Scientist: The target is the TY-Chap N-terminal domain-containing protein from Actinoplanes, possibly just one domain of it. The binder is a 90-residue helical miniprotein.
Target sequence: MNASSWAELTEQLADRLPRLELGDVVILEAPGNRYTELFQLTDGLALDAVSNTFLPPEGQLAAEQEAAMRAKGWQPPDEPDQPNWWLLFRKWPLHSRDATRIAELMVSTLHDVYGVTGPSEVEVRAFKQ
Starting binder: MSEREEEFEELWWLFRRNARQLLEKYIRKLEEEIEESRNPEVIEAAEIFAEFFEPILDTIDRADADELRRVAELMRYFYQIFRELLEEAR
What does the site look like?

Colleague: It is a patch of target strands, with greasy residues such as Phe39 and Leu88 beside acidic Glu37, bordered by a loop that carries Glu79, Pro80 and Asp81. The binder lays its helix 1 along the strands, while helix 3 reaches the loop. Nothing here is measured at the bench: the structures and the binding effects are all computational predictions.

Scientist: The first variant has one change, Leu14Val, in the middle of helix 1. What does trimming that side chain do?

Colleague: The predicted effect is positive, and Val14 is carried forward. It keeps what Leu14 has, packing on the target's Phe39 and a backbone hydrogen bond to Gln129. Nearby, the binder's Phe15 gains Ala46, while Leu22 and Arg76 both gain Pro80. Perhaps the smaller side chain lets its neighbours sit closer.

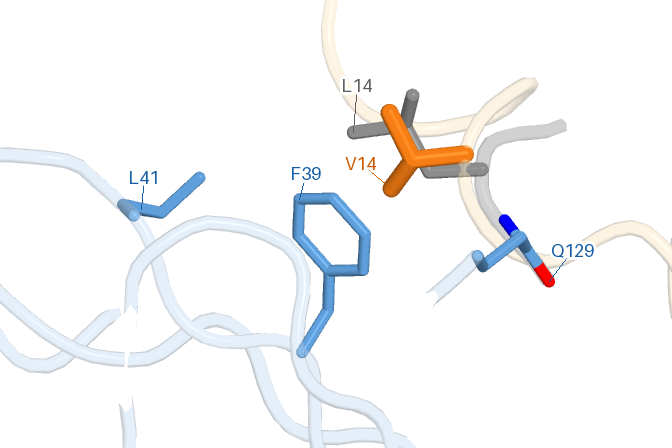
Leu14Val, with the old side chain in gray, the new one in orange and the target's Phe39, Leu41 and Gln129 in blue. Here and below, any dashes link polar atoms that lie close in one sampled model; the text counts only contacts that most of the models share.

Scientist: Next come four changes on helix 1 together: Arg4Glu, Phe15Tyr, Arg17Tyr and Arg28Glu. How does that score?

Colleague: Far below the current lead, so none is kept. The model finds no dependable placement for this variant. In the lead, Arg17 forms a salt bridge with the target's Glu29 and a hydrogen bond to Asn33, and Phe15 packs across Glu37, Phe39 and Ala46. Arg4 and Arg28 have no steady contact. Losing positive charge near an acidic target may hurt, but the four changes can't be separated.

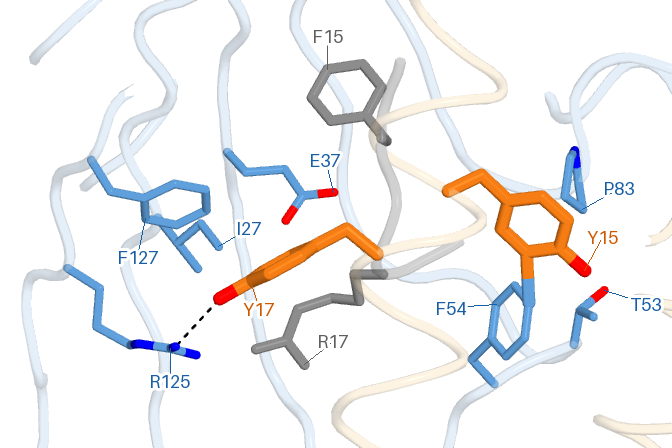
Phe15Tyr and Arg17Tyr, near the target's Glu37, Phe54, Arg125 and Phe127.

Scientist: Another set of four: Glu9Leu, Trp12Ala and Phe15Tyr on helix 1, with Val42Ala on helix 2. What is the prediction?

Colleague: The predicted effect is strongly negative, again without a trustworthy pose, and the lead stands. Trp12 packs on the target's Asp81, Gln82 and Pro83, and alanine is too small to replace that surface. That is a plausible cause, not an isolated one. Glu9 and Val42 touch nothing steadily.

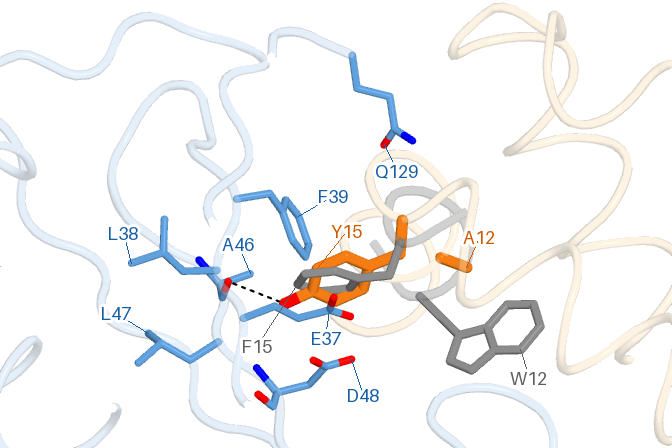
Phe15Tyr and Trp12Ala, near the target's Glu37, Phe39, Ala46 and Asp48.

Scientist: Now Arg17Phe alone, a charged side chain swapped for an aromatic one. Does it hold?

Colleague: It scores far below, and Arg17 stays. Arg17 pairs with Glu29, bonds to Asn33 and packs on Tyr35, though the target's Arg125 puts a like charge close by. Phenylalanine can't make the salt bridge, which may be the cost; with no reliable pose, its own contacts are unknown.

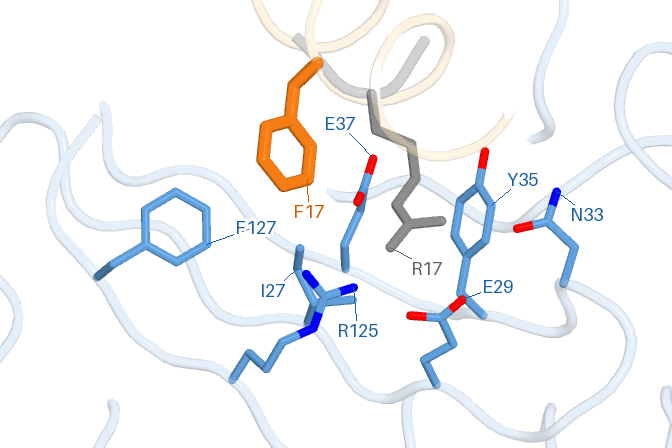
Arg17Phe, near the target's Glu29, Asn33, Tyr35, Arg125 and Phe127.

Scientist: Leu11Phe is next, a larger greasy side chain earlier on helix 1. Is bigger better?

Colleague: Not by this prediction: the effect is strongly negative, and Leu11 remains. Leucine packs on the target's Leu41, whereas the phenylalanine version has no confident placement. The bulkier ring may simply not fit.

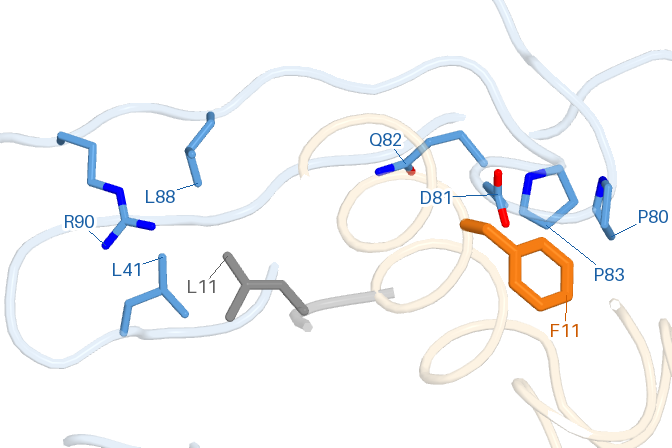
Leu11Phe, laid onto the earlier design's pose, near the target's Leu41, Pro83, Leu88 and Arg90.

Scientist: What about Glu9Asp, Leu11Ile and Arg16Asp on helix 1, combined with Tyr79His on helix 3?

Colleague: This variant falls far below, and the lead is unchanged. Before the changes, Leu11 packs on Leu41, Arg16 on Gln129, and Tyr79 on Glu79 and Pro80 of the target; afterwards no pose is dependable. Arg16Asp reverses a charge near an acidic target, a possible penalty, but the blame can't be assigned.

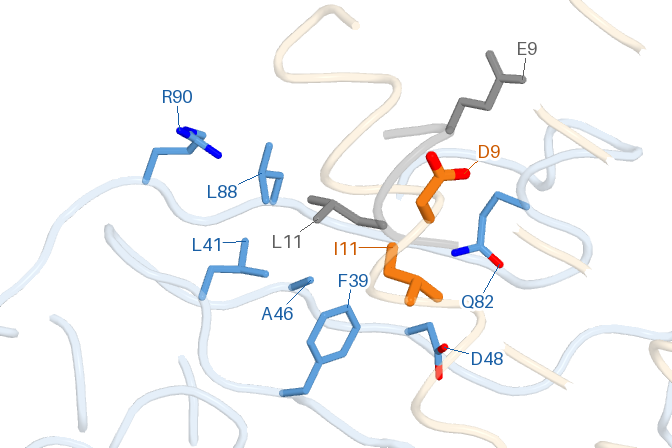
Leu11Ile and Glu9Asp, near the target's Phe39, Leu41, Leu88 and Arg90.

Scientist: Arg17Phe returns, this time paired with Ala72Arg on helix 3. Does the company matter?

Colleague: It seems to: the pair scores above the current lead, and both changes are carried forward. The pose shifts. Phe17 gives up the polar contacts of Arg17 and packs on the target's Phe39 and Phe127, a natural match of aromatic with aromatic. Arg72, where alanine touches nothing, packs on Asp81, its opposite in charge. Trp13 gains Gly23 and Gln129, while Val14 loses its backbone bond to Gln129. Arg17Phe does badly alone, but Ala72Arg is never tested alone, so the credit belongs to the pair.

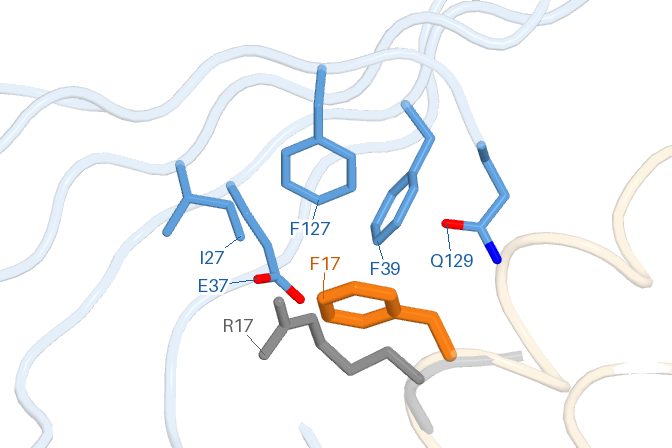
Arg17Phe, with the old binder laid onto the new pose, near the target's Glu37, Phe39, Phe127 and Gln129.

Scientist: Arg4Phe, near the start of helix 1?

Colleague: The predicted effect is negative, and large, so Arg4 stays. In the shifted pose Arg4 forms a salt bridge with the target's Asp78. Phenylalanine has no charge to offer, a likely reason, though the new pose is too uncertain to show more.

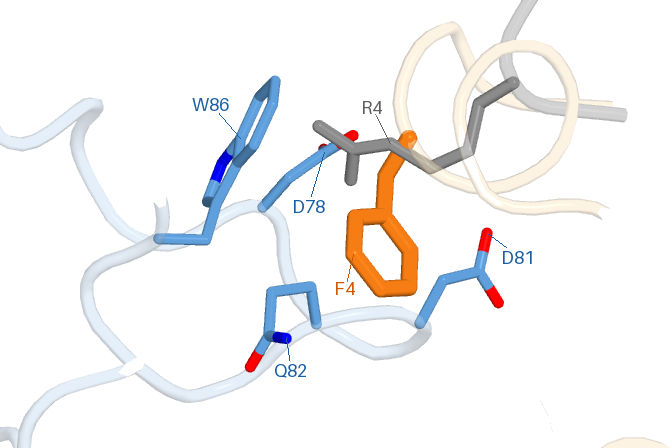
Arg4Phe, near the target's Asp78, Asp81, Gln82 and Trp86.

Scientist: Phe15Tyr now appears by itself. What does the extra hydroxyl do?

Colleague: Essentially nothing: it scores level with the lead and isn't adopted. Phe15 now only grazes the target's Pro80 and Asp81, and Tyr15 packs on Asp81. Elsewhere Lys25 gains Phe54, but Asn18 loses its hydrogen bond to Asp48. The small gains and losses may cancel.

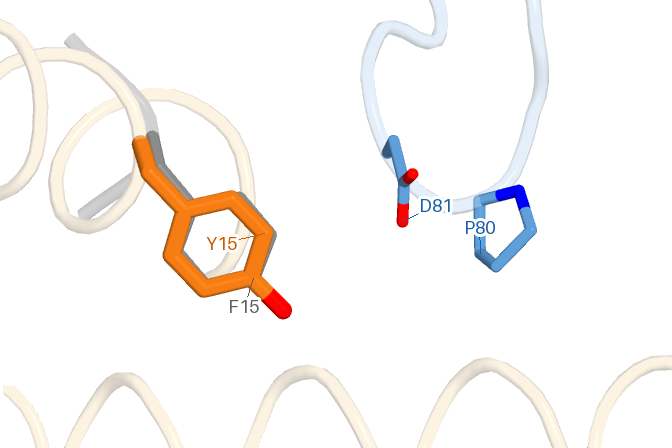
Phe15Tyr, near the target's Pro80 and Asp81.

Scientist: Then Gln21Lys, which puts a positive charge mid-helix. Any effect?

Colleague: A positive one, and Lys21 joins the current lead. Gln21 only packs on the target's Phe54. Lys21 keeps that and adds a salt bridge with Glu37 and a hydrogen bond to Tyr35. Matching an acidic residue with a positive charge is the likely gain.

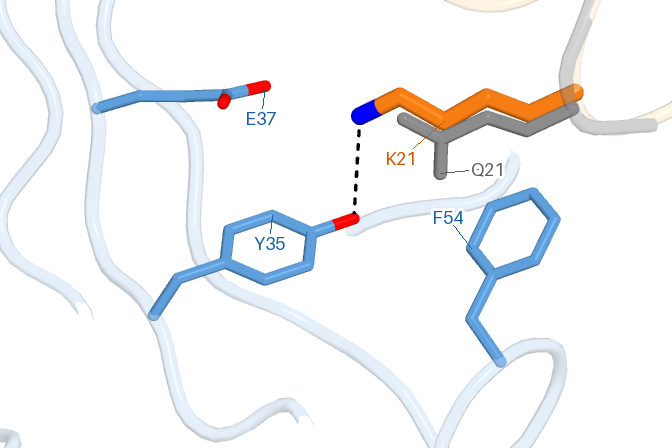
Gln21Lys, near the target's Tyr35, Glu37 and Phe54.

Scientist: Four together again: Trp13Pro and Asn18Leu on helix 1, Met75Leu and Arg83Lys on helix 3. Where does this land?

Colleague: Above the lead, so all four are carried forward. The contacts don't fully explain it. Trp13 packs on five target residues, including Phe39 and Leu41; Pro13 swaps them for a backbone hydrogen bond to Gln129. Leu18 keeps Pro83 but loses Asn18's bond to Asp48. Leu75 still packs on Pro80, and position 83 touches nothing steadily either way. Meanwhile Glu10 gains a salt bridge with the target's Arg90, and Leu11 regains Leu41. No single change can claim the improvement.

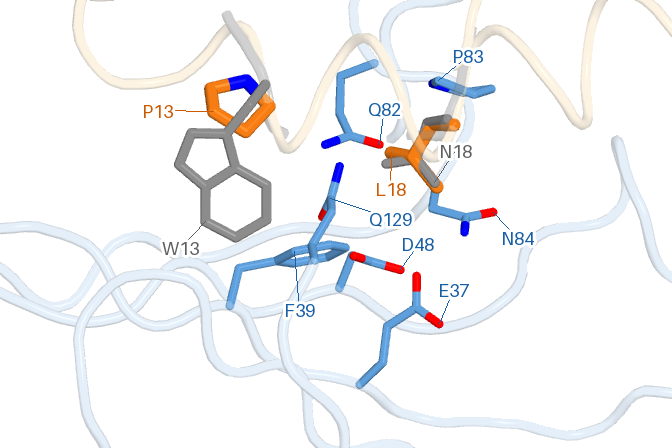
Asn18Leu and Trp13Pro, near the target's Phe39, Asp48, Pro83 and Gln129.

Scientist: Leu18Met, a longer, more flexible side chain at a position just altered?

Colleague: The prediction barely moves, and Leu18 is retained. Methionine packs on the target's Phe39 and Gln82 as well as Pro83, yet the extra contacts bring no clear benefit. Its flexibility may offset them.

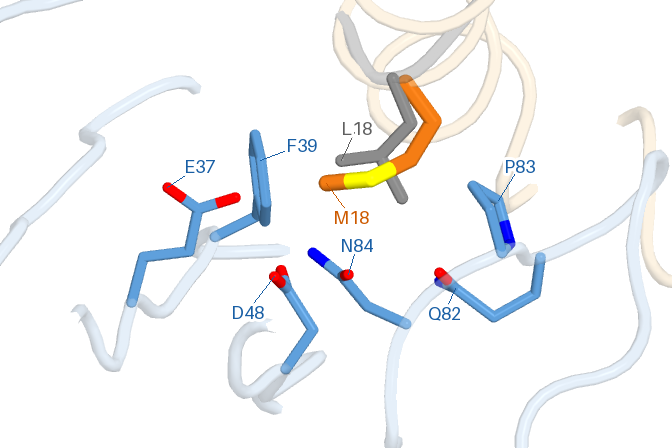
Leu18Met, near the target's Phe39, Asp48, Gln82 and Pro83.

Scientist: And Phe53Leu, over on helix 2?

Colleague: No real difference, so Phe53 stays. Neither side chain has a steady target contact, which fits a neutral result.

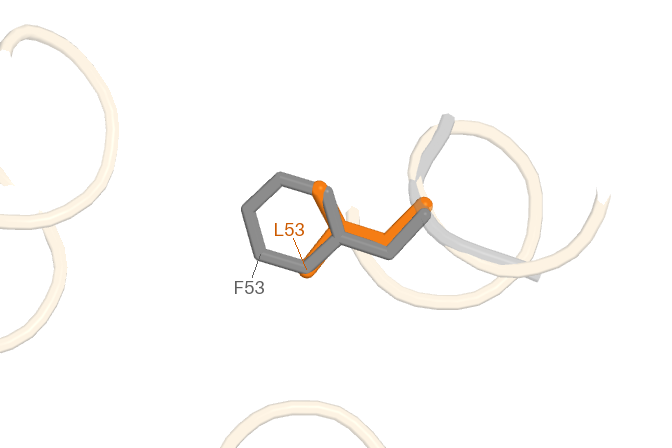
Phe53Leu, with no target residue close enough to be drawn.

Scientist: Consider Glu10Val, Phe15Leu and Leu22Ile on helix 1 with Tyr79Met on helix 3.

Colleague: That combination scores far below and is dropped, with no pose to rely on. It removes Glu10, which pairs with the target's Arg90, and alters Leu22 and Tyr79, which both pack on Glu79 and Pro80. Losing the charge pair may contribute, but the set doesn't say how much.

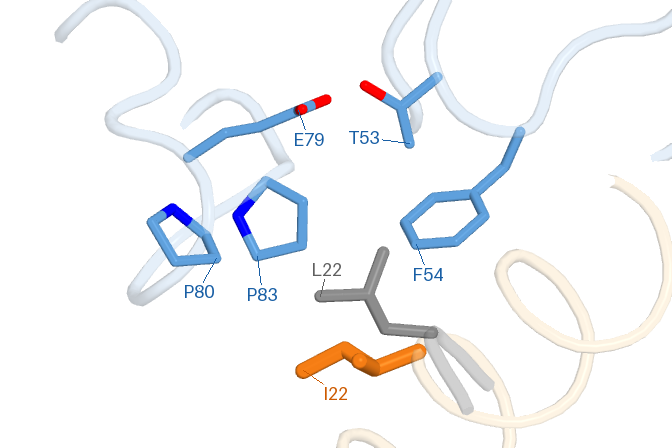
Leu22Ile, near the target's Thr53, Phe54, Glu79 and Pro80.

Scientist: Lys25Tyr, further along helix 1?

Colleague: The effect is strongly negative, and Lys25 is kept. Tyr25 still packs on the target's Thr53 but loses the lysine side chain's hydrogen bond to that residue's backbone. Contacts vanish elsewhere too: Leu11 with Leu41, Phe15 with Asp81, Phe17 with Phe127. The bulky ring may disturb how the helix sits.

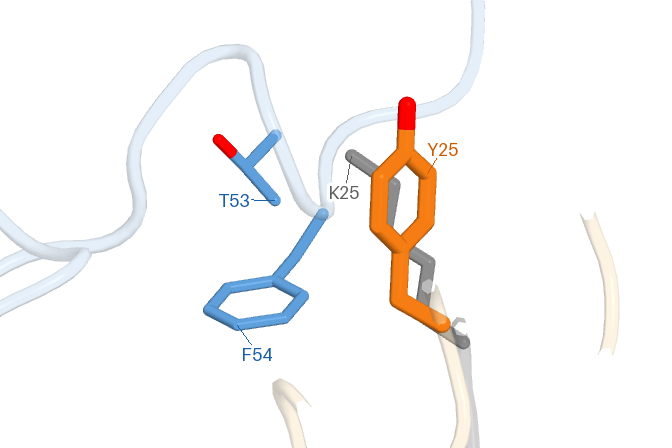
Lys25Tyr, near the target's Thr53 and Phe54.

Scientist: Four on helix 1: Pro13Phe, Val14Ala, Leu18Val and Tyr26Arg. What happens?

Colleague: It drops far below, and the lead holds. Pro13's backbone bond to Gln129, Val14's packing on Phe39, Leu18's on Pro83 and Tyr26's hydrogen bond to Glu79 are all put at risk, and no dependable pose shows what survives. Val14Ala and Leu18Val both shrink greasy contacts, one possible reason among several.

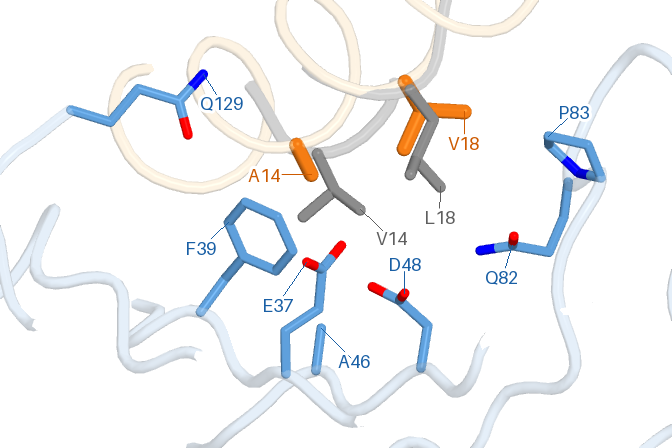
Leu18Val and Val14Ala, laid onto the earlier design's pose, near the target's Phe39, Ala46, Pro83 and Gln129.

Scientist: Arg4Gln and Lys21Arg on helix 1, Arg72Tyr and Leu75Val on helix 3?

Colleague: Far below once more, and nothing is adopted. Lys21Arg preserves the charge facing Glu37, but Arg4Gln and Arg72Tyr remove two positive charges near the target's Asp81. That loss may matter; without a confident pose or single changes, it remains a guess.

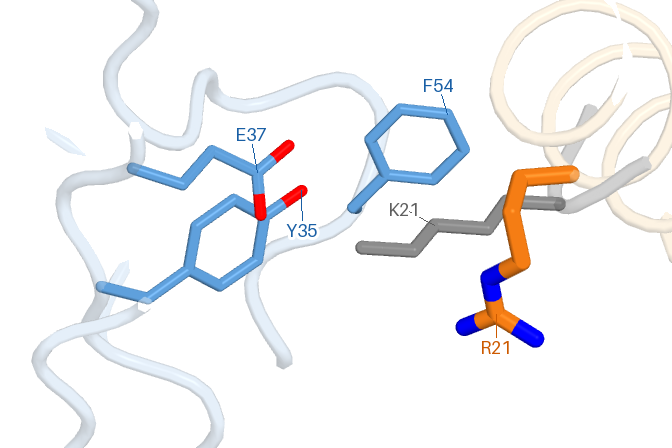
Lys21Arg, laid onto the earlier design's pose, near the target's Tyr35, Glu37 and Phe54.

Scientist: And Arg4Met with Tyr79Glu?

Colleague: The predicted effect is strongly negative, so the lead is unchanged. Tyr79 loses its packing on the target's Glu79 and Pro80, and Arg4 its faint touch on Asp81. Leu22 also leaves Glu79 and Pro80, and Tyr26 loses its bond to Glu79. A new negative charge beside an acidic loop probably repels, though Arg4Met may share the blame.

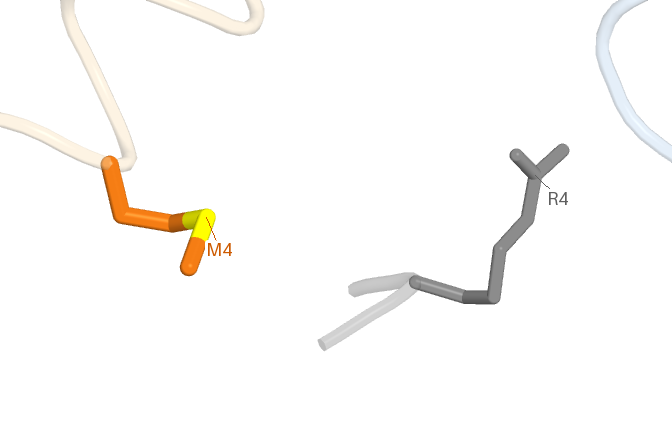
Arg4Met, with the old binder laid onto the new pose and no target residue close enough to be drawn.

Scientist: Which design comes out best overall?

Colleague: The one that gains Trp13Pro, Asn18Leu, Met75Leu and Arg83Lys, on top of Leu14Val, Arg17Phe, Ala72Arg and Gln21Lys. It is predicted to score far above the start, with a confident modelled interface.
Best design: MSEREEEFEELWPVFRFLARKLLEKYIRKLEEEIEESRNPEVIEAAEIFAEFFEPILDTIDRADADELRRVRELLRYFYQIFKELLEEAR

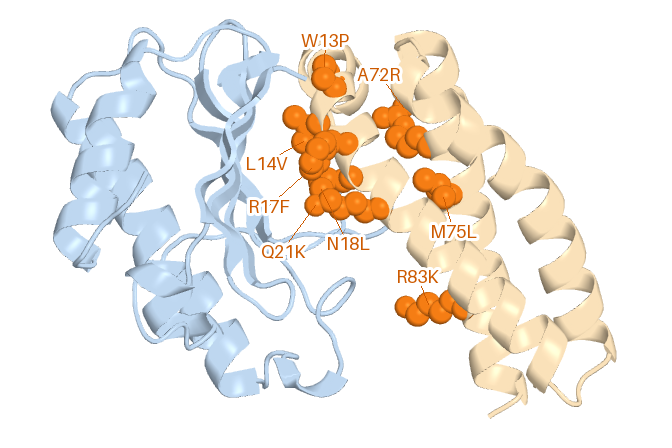
The whole final complex, target in pale blue and binder in pale orange, with the side chains that differ from the start as orange spheres.

Scientist: So what does this target want from a binder?

Colleague: The predictions favor a greasy stripe on helix 1 flanked by positive charge. Leu11 suits Leu41 and Leu88, and phenylalanine there is predicted to be costly. Val14 serves well against Phe39. Phe17 suits Phe39 and Phe127, but only has support alongside Arg72. Leu18 and Leu75 cover the prolines, and methionine does about as well at 18.

For the acidic residues, Lys21 answers Glu37 and Arg72 and Arg76 meet Asp81, although Arg76 is never varied. Lys25 holds Thr53's backbone, and tyrosine is a poor substitute. Keep Arg4 too: its contact is faint in the final pose, yet every variant that replaces it scores far below, one of them as a single change. Glu10 is the useful exception, an acid facing Arg90. Tyr26 and Tyr79 serve the Glu79 and Pro80 edge, though their replacements are only tried in combinations.

What to avoid is extra bulk at 11 and 25, and probably negative charge facing the acidic loop. Position 15 tolerates tyrosine in the shifted pose, and position 53 matters little.